User: What surface does this 93-residue minibinder cover on its target, a DUF1971 domain-containing protein from Gammaproteobacteria?
Target sequence: QDFRGGSAAGVFGQLCVMEGTVTYYGFTDENATEPEIKVVINAGAFATSPPQYWHRVELSDDAQFNINFWVAPDFSGEKVYSTKK
Starting binder: MYRFIIEDPDDPENRRVADSQLFDENGNVLRTATILGPPGEDANYLRALAVYGLADYRGLTSQAEADALAARLTFSVEVDEEDGRYIVDIEEQ

The two are predicted to dock like this:
Amino acid sequence: QDFRGGSAAGVFGQLCVMEGTVTYYGFTDENATEPEIKVVINAGAFATSPPQYWHRVELSDDAQFNINFWVAPDFSGEKVYSTKK
Amino acid sequence: MYRFIIEDPDDPENRRVADSQLFDENGNVLRTATILGPPGEDANYLRALAVYGLADYRGLTSQAEADALAARLTFSVEVDEEDGRYIVDIEEQ
């Protein structure tokens, strides 16, 4: 089974689906043969995958999508914290 | 003003998938998203997810655009443990 691997440390993947569907399969590690998650992302929705998470995707015939890779901003200048723990 | 809500996974067999929605100030859903991996309680992680939701809504595709957006935002992050939700209130300057 062909695994696409994961993004670099600190880099998030964002899969934005414009038409069709994209099925996302997530794996516990690079050696796993069975996915631990399977999610169908429909047109008009997106999925965010965490850094270094092993995954692959399958596309519908009419799929149109974009993948953005984001480095998290540094929020150290202003702090807002939850009052519940 | 926007609100990004992430539902903490309820299914013990699928804790890596969190449903989420971006709302406008009137409660209309602007975007639906799936957060893959643990949602966590890290406020900076939750803020980052909110920025990416807004970036998607606005069609931003570059890191420079996302950074500029983030620099204009102020956040209030709440963890609602009783209802299993992470709530990020977002105000743009």

Reply: It covers the edge of a sheet and a neighbouring hydrophobic patch. The binder's third strand pairs with target Phe46 and Thr48, while its helices lie over target Phe12, Trp70, Pro73 and Phe75. Every structure here, and every gain, loss or lack of change, is a computational estimate rather than a measurement.

User: The starting binder is our first reference. Its Ala70, in the second helix, rests on target Pro73. Can p.Ala70Ile be regarded as beneficial for engagement?

Reply: No, it is predicted to be inconsequential. Isoleucine meets the same proline, so the extra bulk finds no new partner.

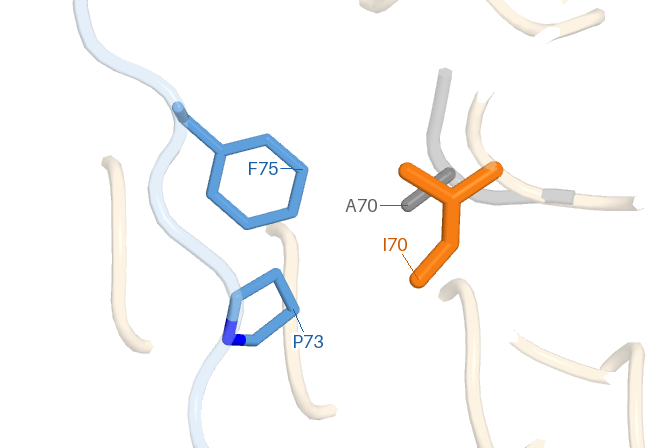
The p.Ala70Ile site near target Pro73 and Phe75, with the old side chain gray, the new one orange and target residues blue. These views use one predicted model apiece and draw its polar contacts as dashes; only those that persist from model to model count as bonds in the text.

User: Binder Gln63 contacts target Trp70 and hydrogen-bonds to Val71's backbone. In the fourth strand, binder Phe75 meets the target's own Phe75, and Val79 grazes target Lys84. Does the p.Gln63Tyr, p.Phe75Leu, p.Val79Trp variant enhance binding?

Reply: No, it reduces predicted binding, and no reliable complex emerges. Losing the glutamine's hydrogen bond or the aromatic pairing could each contribute.

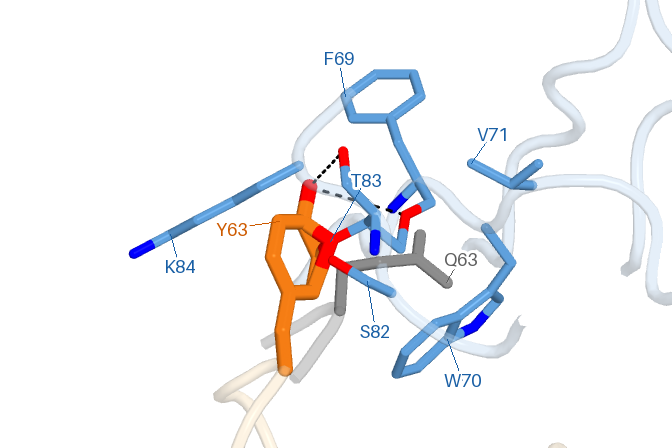
The p.Gln63Tyr site with target Phe69, Trp70 and Val71.

User: Binder Ala66, in the second helix, touches target Trp70, and loop residue Glu81 brushes target Lys85. Will p.Ala66Gln with p.Glu81Lys let the binder engage more strongly?

Reply: No, less strongly in the prediction, with the placement uncertain. A polar amide may suit the tryptophan poorly, or the two lysines may repel.

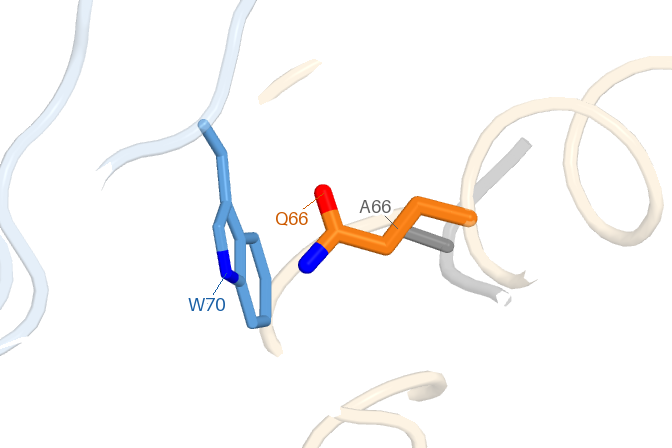
The p.Ala66Gln site beside target Trp70.

User: Binder Asp80, in the fourth strand, has no lasting target contact. Would p.Asp80Tyr strengthen the grip?

Reply: No, predicted binding stays roughly where it was. Tyrosine lies against target Lys85 and hydrogen-bonds to it, but that terminal residue is probably too exposed to offer much.

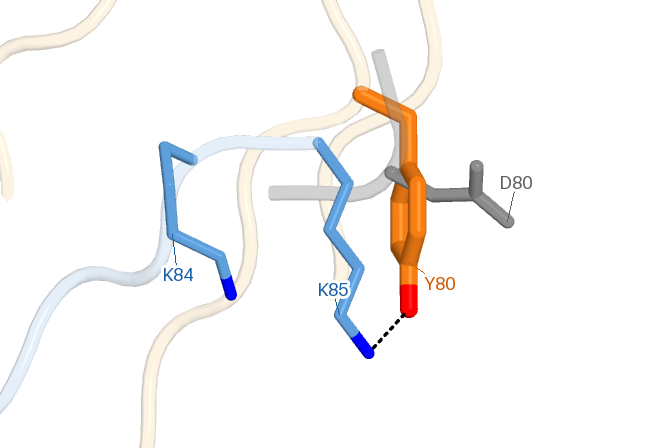
The p.Asp80Tyr site with target Lys84 and Lys85.

User: Binder Val51, in the first helix, just reaches target Phe75. Does p.Val51Phe reduce affinity?

Reply: Yes, it reduces predicted affinity, leaving no dependable pose. This substitution comes alone, so the cost is its own; the ring is probably too large for the space.

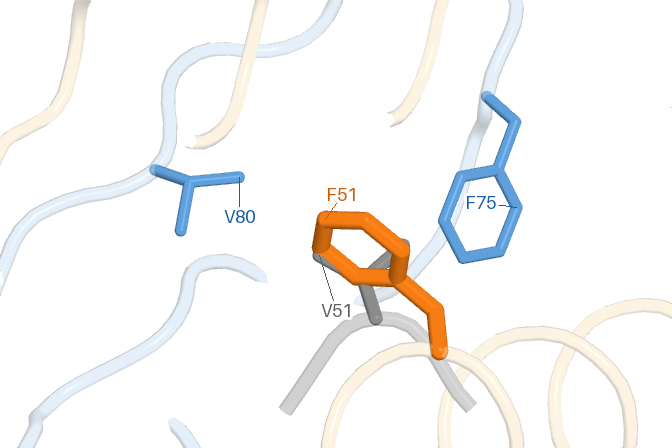
The p.Val51Phe site near target Phe75 and Val80.

User: In that helix, binder Ala48 skims target Ala72 and Phe75, Ala55 skims target Trp70, and Asp56 contacts target Phe46. Should p.Ala48Met, p.Ala55Asp, p.Asp56Ala be considered a gain-of-binding variant?

Reply: No, it is expected to lose binding, and its docking is unresolved. Crowding by methionine, a charge beside the tryptophan and a shortened residue 56 are all possible causes.

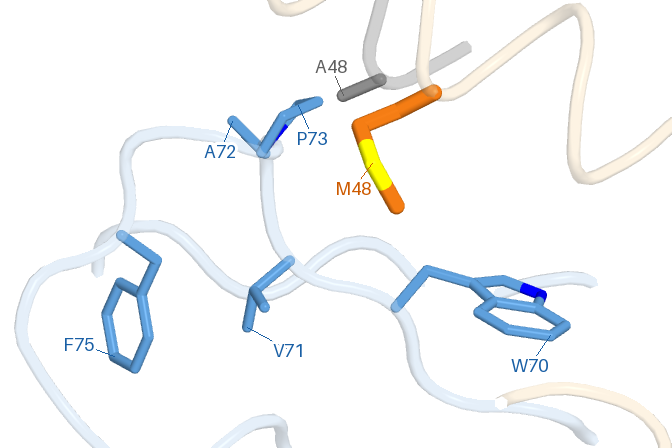
The p.Ala48Met site with target Ala72, Pro73 and Phe75.

User: Binder Thr34 touches target Val39 and Ala47 and pairs with the Phe46 and Thr48 backbone. Binder Tyr52, in the first helix, contacts target Phe12 and Trp70 and hydrogen-bonds with Gln14 and Ala72. Can p.Thr34Pro with p.Tyr52Phe be regarded as beneficial?

Reply: No, it is predicted to be detrimental, with no trustworthy arrangement. Proline lacks the backbone NH used in strand pairing, making it the likelier cause, though the missing tyrosine hydroxyl may contribute.

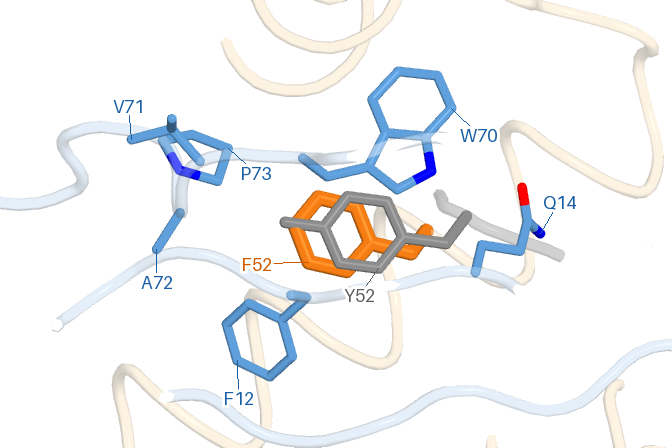
The p.Tyr52Phe site among target Phe12, Gln14, Trp70 and Ala72.

User: Binder loop residue Asn14 lightly touches target Glu36 and Ile37, and Gln63 bonds to target Val71's backbone. Does the p.Asn14Asp, p.Gln63Asp variant enhance binding?

Reply: No, computed binding falls and the pose is in doubt. Asp14 might repel target Glu36, while Asp63 is shorter than glutamine and cannot donate a side-chain hydrogen bond.

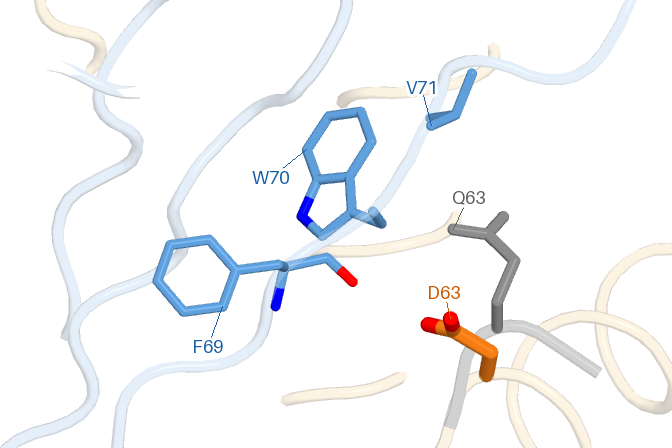
The p.Gln63Asp site with target Phe69, Trp70 and Val71.

User: Binder Leu36, in the third strand, contacts target Tyr24, Ala47 and Thr48. Will p.Leu36Ile let the binder engage more strongly?

Reply: Yes, more strongly by prediction, and this becomes the reference. Isoleucine keeps target Tyr24 and the backbone bond to Thr48, and reaches Ile37, Pro50 and Tyr53. Its beta-branched shape probably suits both the strand and this hydrophobic pocket.

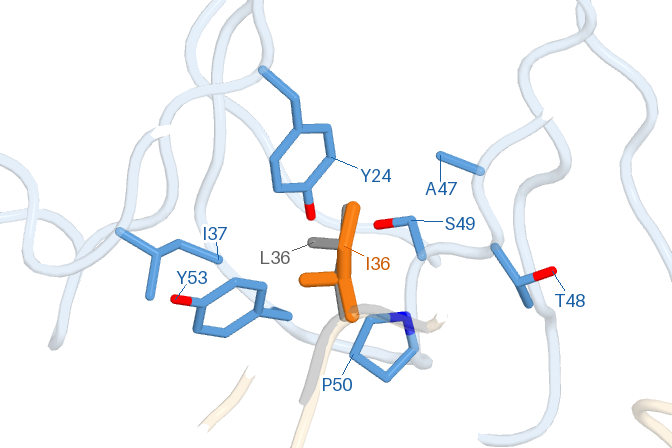
The p.Leu36Ile site among target Tyr24, Ile37, Pro50 and Tyr53.

User: Binder Thr34 lies against target Val39 and Ala47, first-helix Tyr45 against target Phe12, and fourth-strand Glu78 against target Lys85. Would p.Thr34Tyr, p.Tyr45Thr and p.Glu78Asp strengthen the grip?

Reply: Yes, they strengthen predicted binding, and all three enter the reference. Tyr34 preserves the strand pairing and adds target Ile41, Thr45 still meets Phe12, and Asp78 has no persistent partner. The ring may cover the hydrophobic sheet better, but its share cannot be separated.

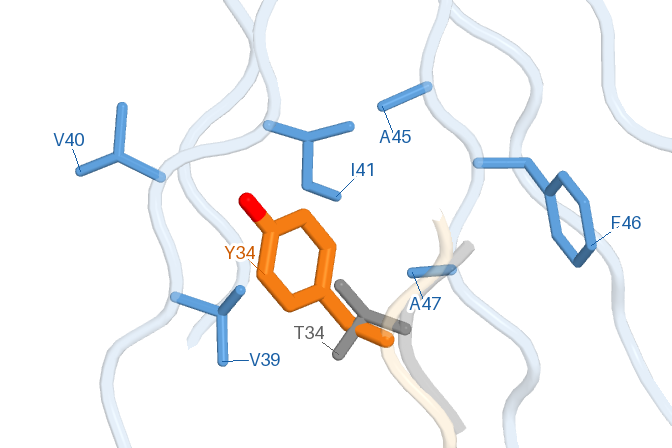
The p.Thr34Tyr site with target Val39, Ile41 and Ala47.

User: Binder Ser62, in a loop, grazes target Trp70. Does p.Ser62Thr reduce affinity?

Reply: No, it leaves predicted affinity as is. Threonine makes the same glancing contact, so its methyl apparently adds little.

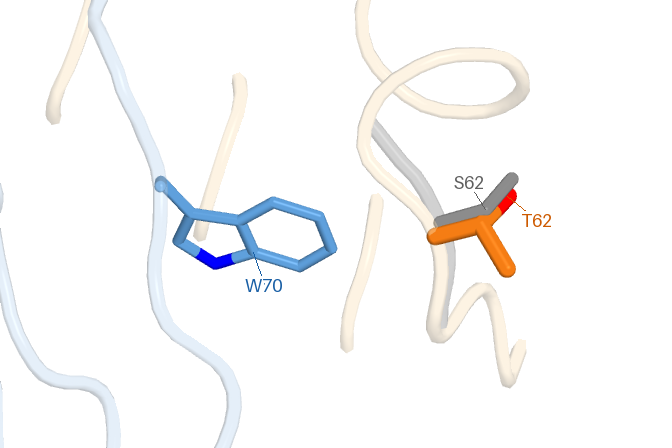
The p.Ser62Thr site beside target Trp70.

User: Binder loop residue Arg16 forms a salt bridge with target Glu36 and touches Tyr53, while binder Ile36 fills its pocket. Should p.Arg16Ile with p.Ile36Gln be considered a gain-of-binding variant?

Reply: No, it is predicted to lose a great deal of binding, and no credible pose remains. It removes a charge pair and puts a polar group at a hydrophobic site; either could be costly.

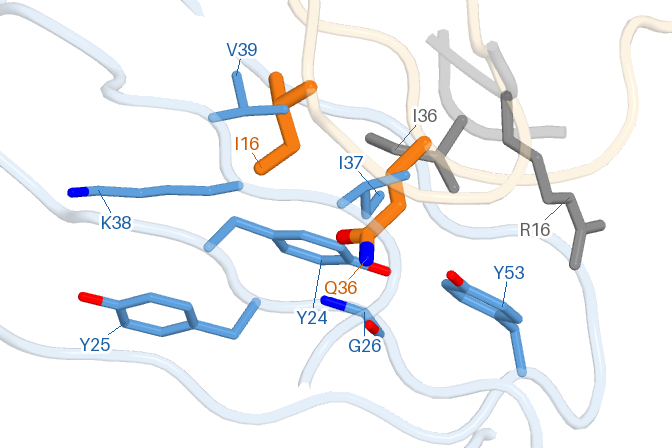
The p.Ile36Gln and p.Arg16Ile variant laid onto the reference pose, near target Tyr24, Ile37 and Tyr53.

User: Binder Ala33, in the third strand, contacts target Phe46, Ser62 brushes target Trp70, and the two Phe75 rings meet. Can p.Ala33Leu, p.Ser62Trp and p.Phe75Tyr be regarded as beneficial?

Reply: No, they are predicted to be highly detrimental. Each keeps its partner, but binder Thr32 loses its backbone bond to target Phe46, and binder Tyr34 leaves target Ile41. Added bulk may disturb the strand pairing, though the contacts identify no single cause.

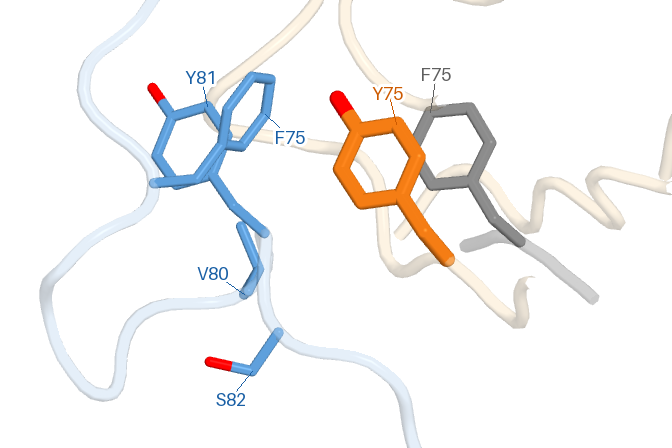
The p.Phe75Tyr site with target Phe75, Val80 and Tyr81.

User: In the reference, binder Asn14 hydrogen-bonds to target Lys38's backbone. Does the p.Asn14Ile variant enhance binding?

Reply: No, predicted binding is essentially unaltered. Isoleucine makes no regular contact, suggesting that this peripheral bond is dispensable.

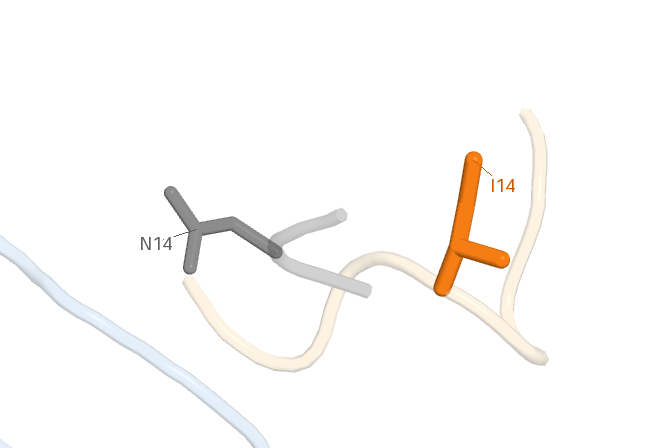
The p.Asn14Ile site, with the earlier binder laid onto the new pose and no target residue close enough to draw.

User: Binder Tyr34 covers target Val39, Ile41 and Ala47; binder Ile35 and Ala55 only skim target Thr48 and Trp70, respectively. Will p.Tyr34Trp, p.Ile35Ser and p.Ala55Asn let the binder engage more strongly?

Reply: No, about as strongly in the model. Trp34 keeps the strand pairing but loses target Ile41, Ser35 stays marginal, and Asn55 settles against Trp70. These changes may be individually minor or may cancel.

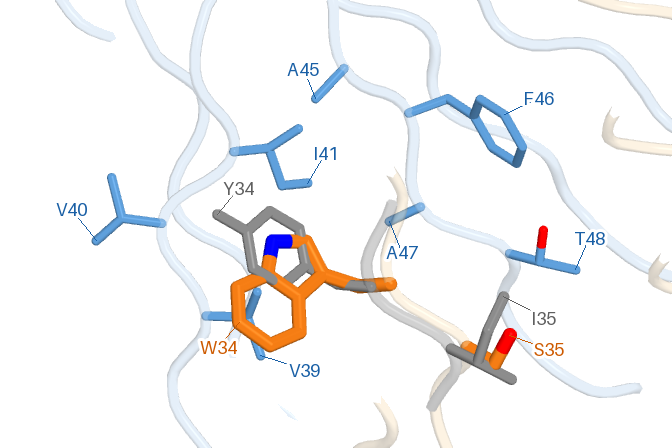
The p.Tyr34Trp and p.Ile35Ser sites with target Val39, Ile41, Ala47 and Thr48.

User: In the second helix, binder Ala66 touches target Trp70, and Asp67 just reaches target Pro73. Would p.Ala66Leu with p.Asp67Phe strengthen the grip?

Reply: Yes, the pair strengthens predicted binding and joins the reference. Leu66 spans Trp70 and Pro73, and Phe67 rests on Pro73. Together they probably bury more of this nonpolar patch, which would also fit the earlier loss in the variant carrying polar Gln66.

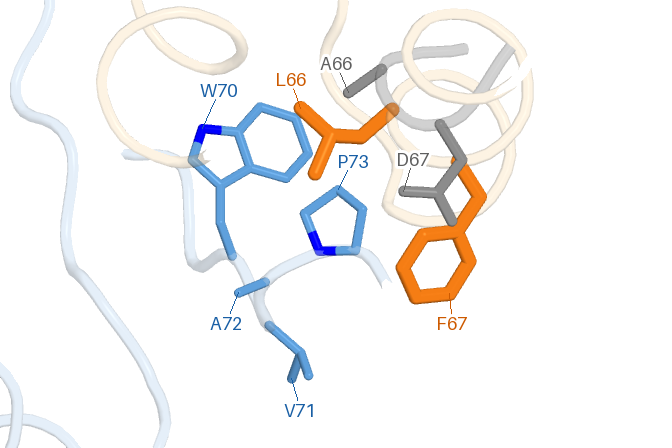
The p.Ala66Leu and p.Asp67Phe sites with target Trp70 and Pro73.

User: Binder Leu46, in the first helix, has no consistent target contact, while binder Phe75 meets target Phe75 and Glu78. Does p.Leu46His with p.Phe75Gly reduce affinity?

Reply: Yes, predicted affinity drops sharply, and the binder cannot be reliably placed. Glycine removes the ring and may loosen its strand, while histidine could disturb the binder's own fold.

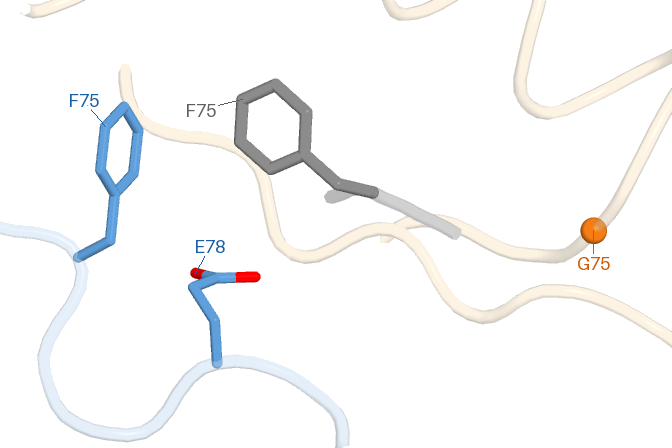
The p.Phe75Gly variant laid onto the reference pose, with target Phe75 and Glu78.

User: Binder Ala33 sits against target Phe46. Should p.Ala33Gly be considered a gain-of-binding variant?

Reply: No, the computed effect is neutral. The contact becomes faint, so the methyl seems to contribute little.

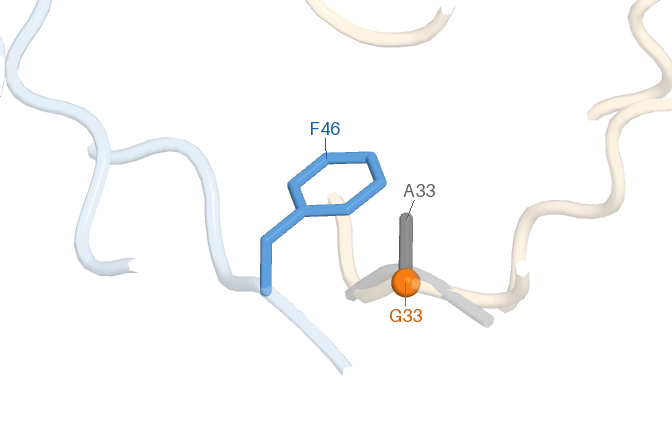
The p.Ala33Gly site beside target Phe46.

User: Binder Pro38, in a loop, makes no sustained target contact. Can p.Pro38Arg be regarded as beneficial?

Reply: No, it is predicted to be inconsequential. Arginine finds no partner either and probably faces solvent.

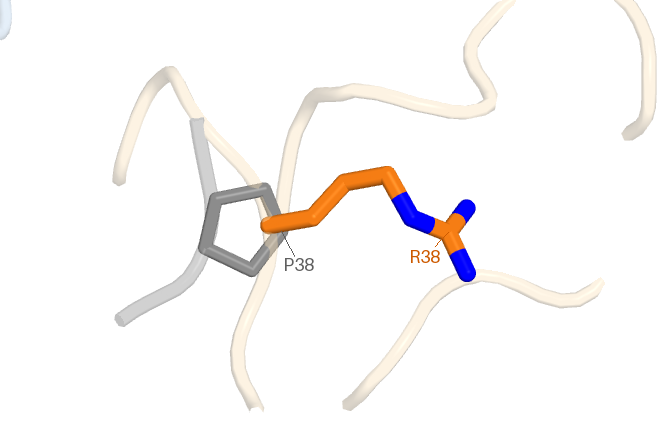
The p.Pro38Arg site, with no target residue close enough to draw.

User: Which design is best overall?

Reply: The reference carrying p.Thr34Tyr, p.Leu36Ile, p.Tyr45Thr, p.Ala66Leu, p.Asp67Phe and p.Glu78Asp. It is predicted to bind far better than the starting binder, with a confidently modelled interface.
Final sequence: MYRFIIEDPDDPENRRVADSQLFDENGNVLRTAYIIGPPGEDANTLRALAVYGLADYRGLTSQAELFALAARLTFSVDVDEEDGRYIVDIEEQ

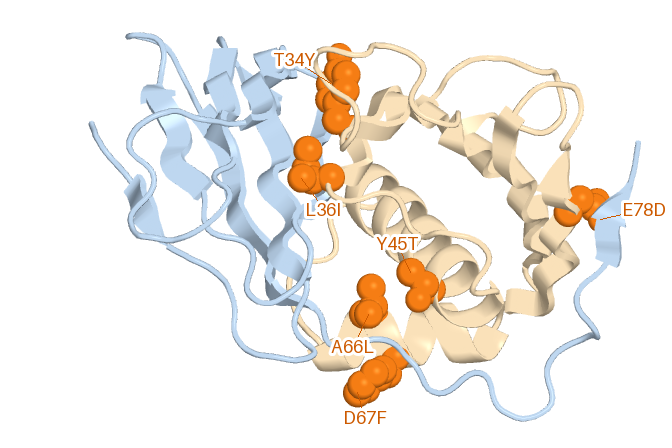
The final complex, with the target pale blue, the binder pale orange and side chains that differ from the start as orange spheres.

User: What does this target want from a binder?

Reply: The predictions favor unbroken backbone pairing from binder positions 32, 34 and 36 to target Phe46 and Thr48. That strand does best with an aromatic residue at 34 over target Val39, and isoleucine at 36 against target Tyr24, Ile37, Pro50 and Tyr53. Isoleucine is the only gain traced to a single substitution. Hydrophobic residues at binder 66 and 67 are favored together over target Trp70 and Pro73.

The predictions also support keeping binder Arg16 for target Glu36, Tyr52 for target Phe12 and Trp70, Gln63 for target Val71's backbone, and Phe75 for its target namesake, although these change only alongside other residues. They argue against a bulky ring at binder 51 and, less directly, against proline at 34, polar side chains at 36 or 66, and bulk at 33 or 48. Peripheral hydrogen bonds, like those from binder 14 and 80, make little predicted difference.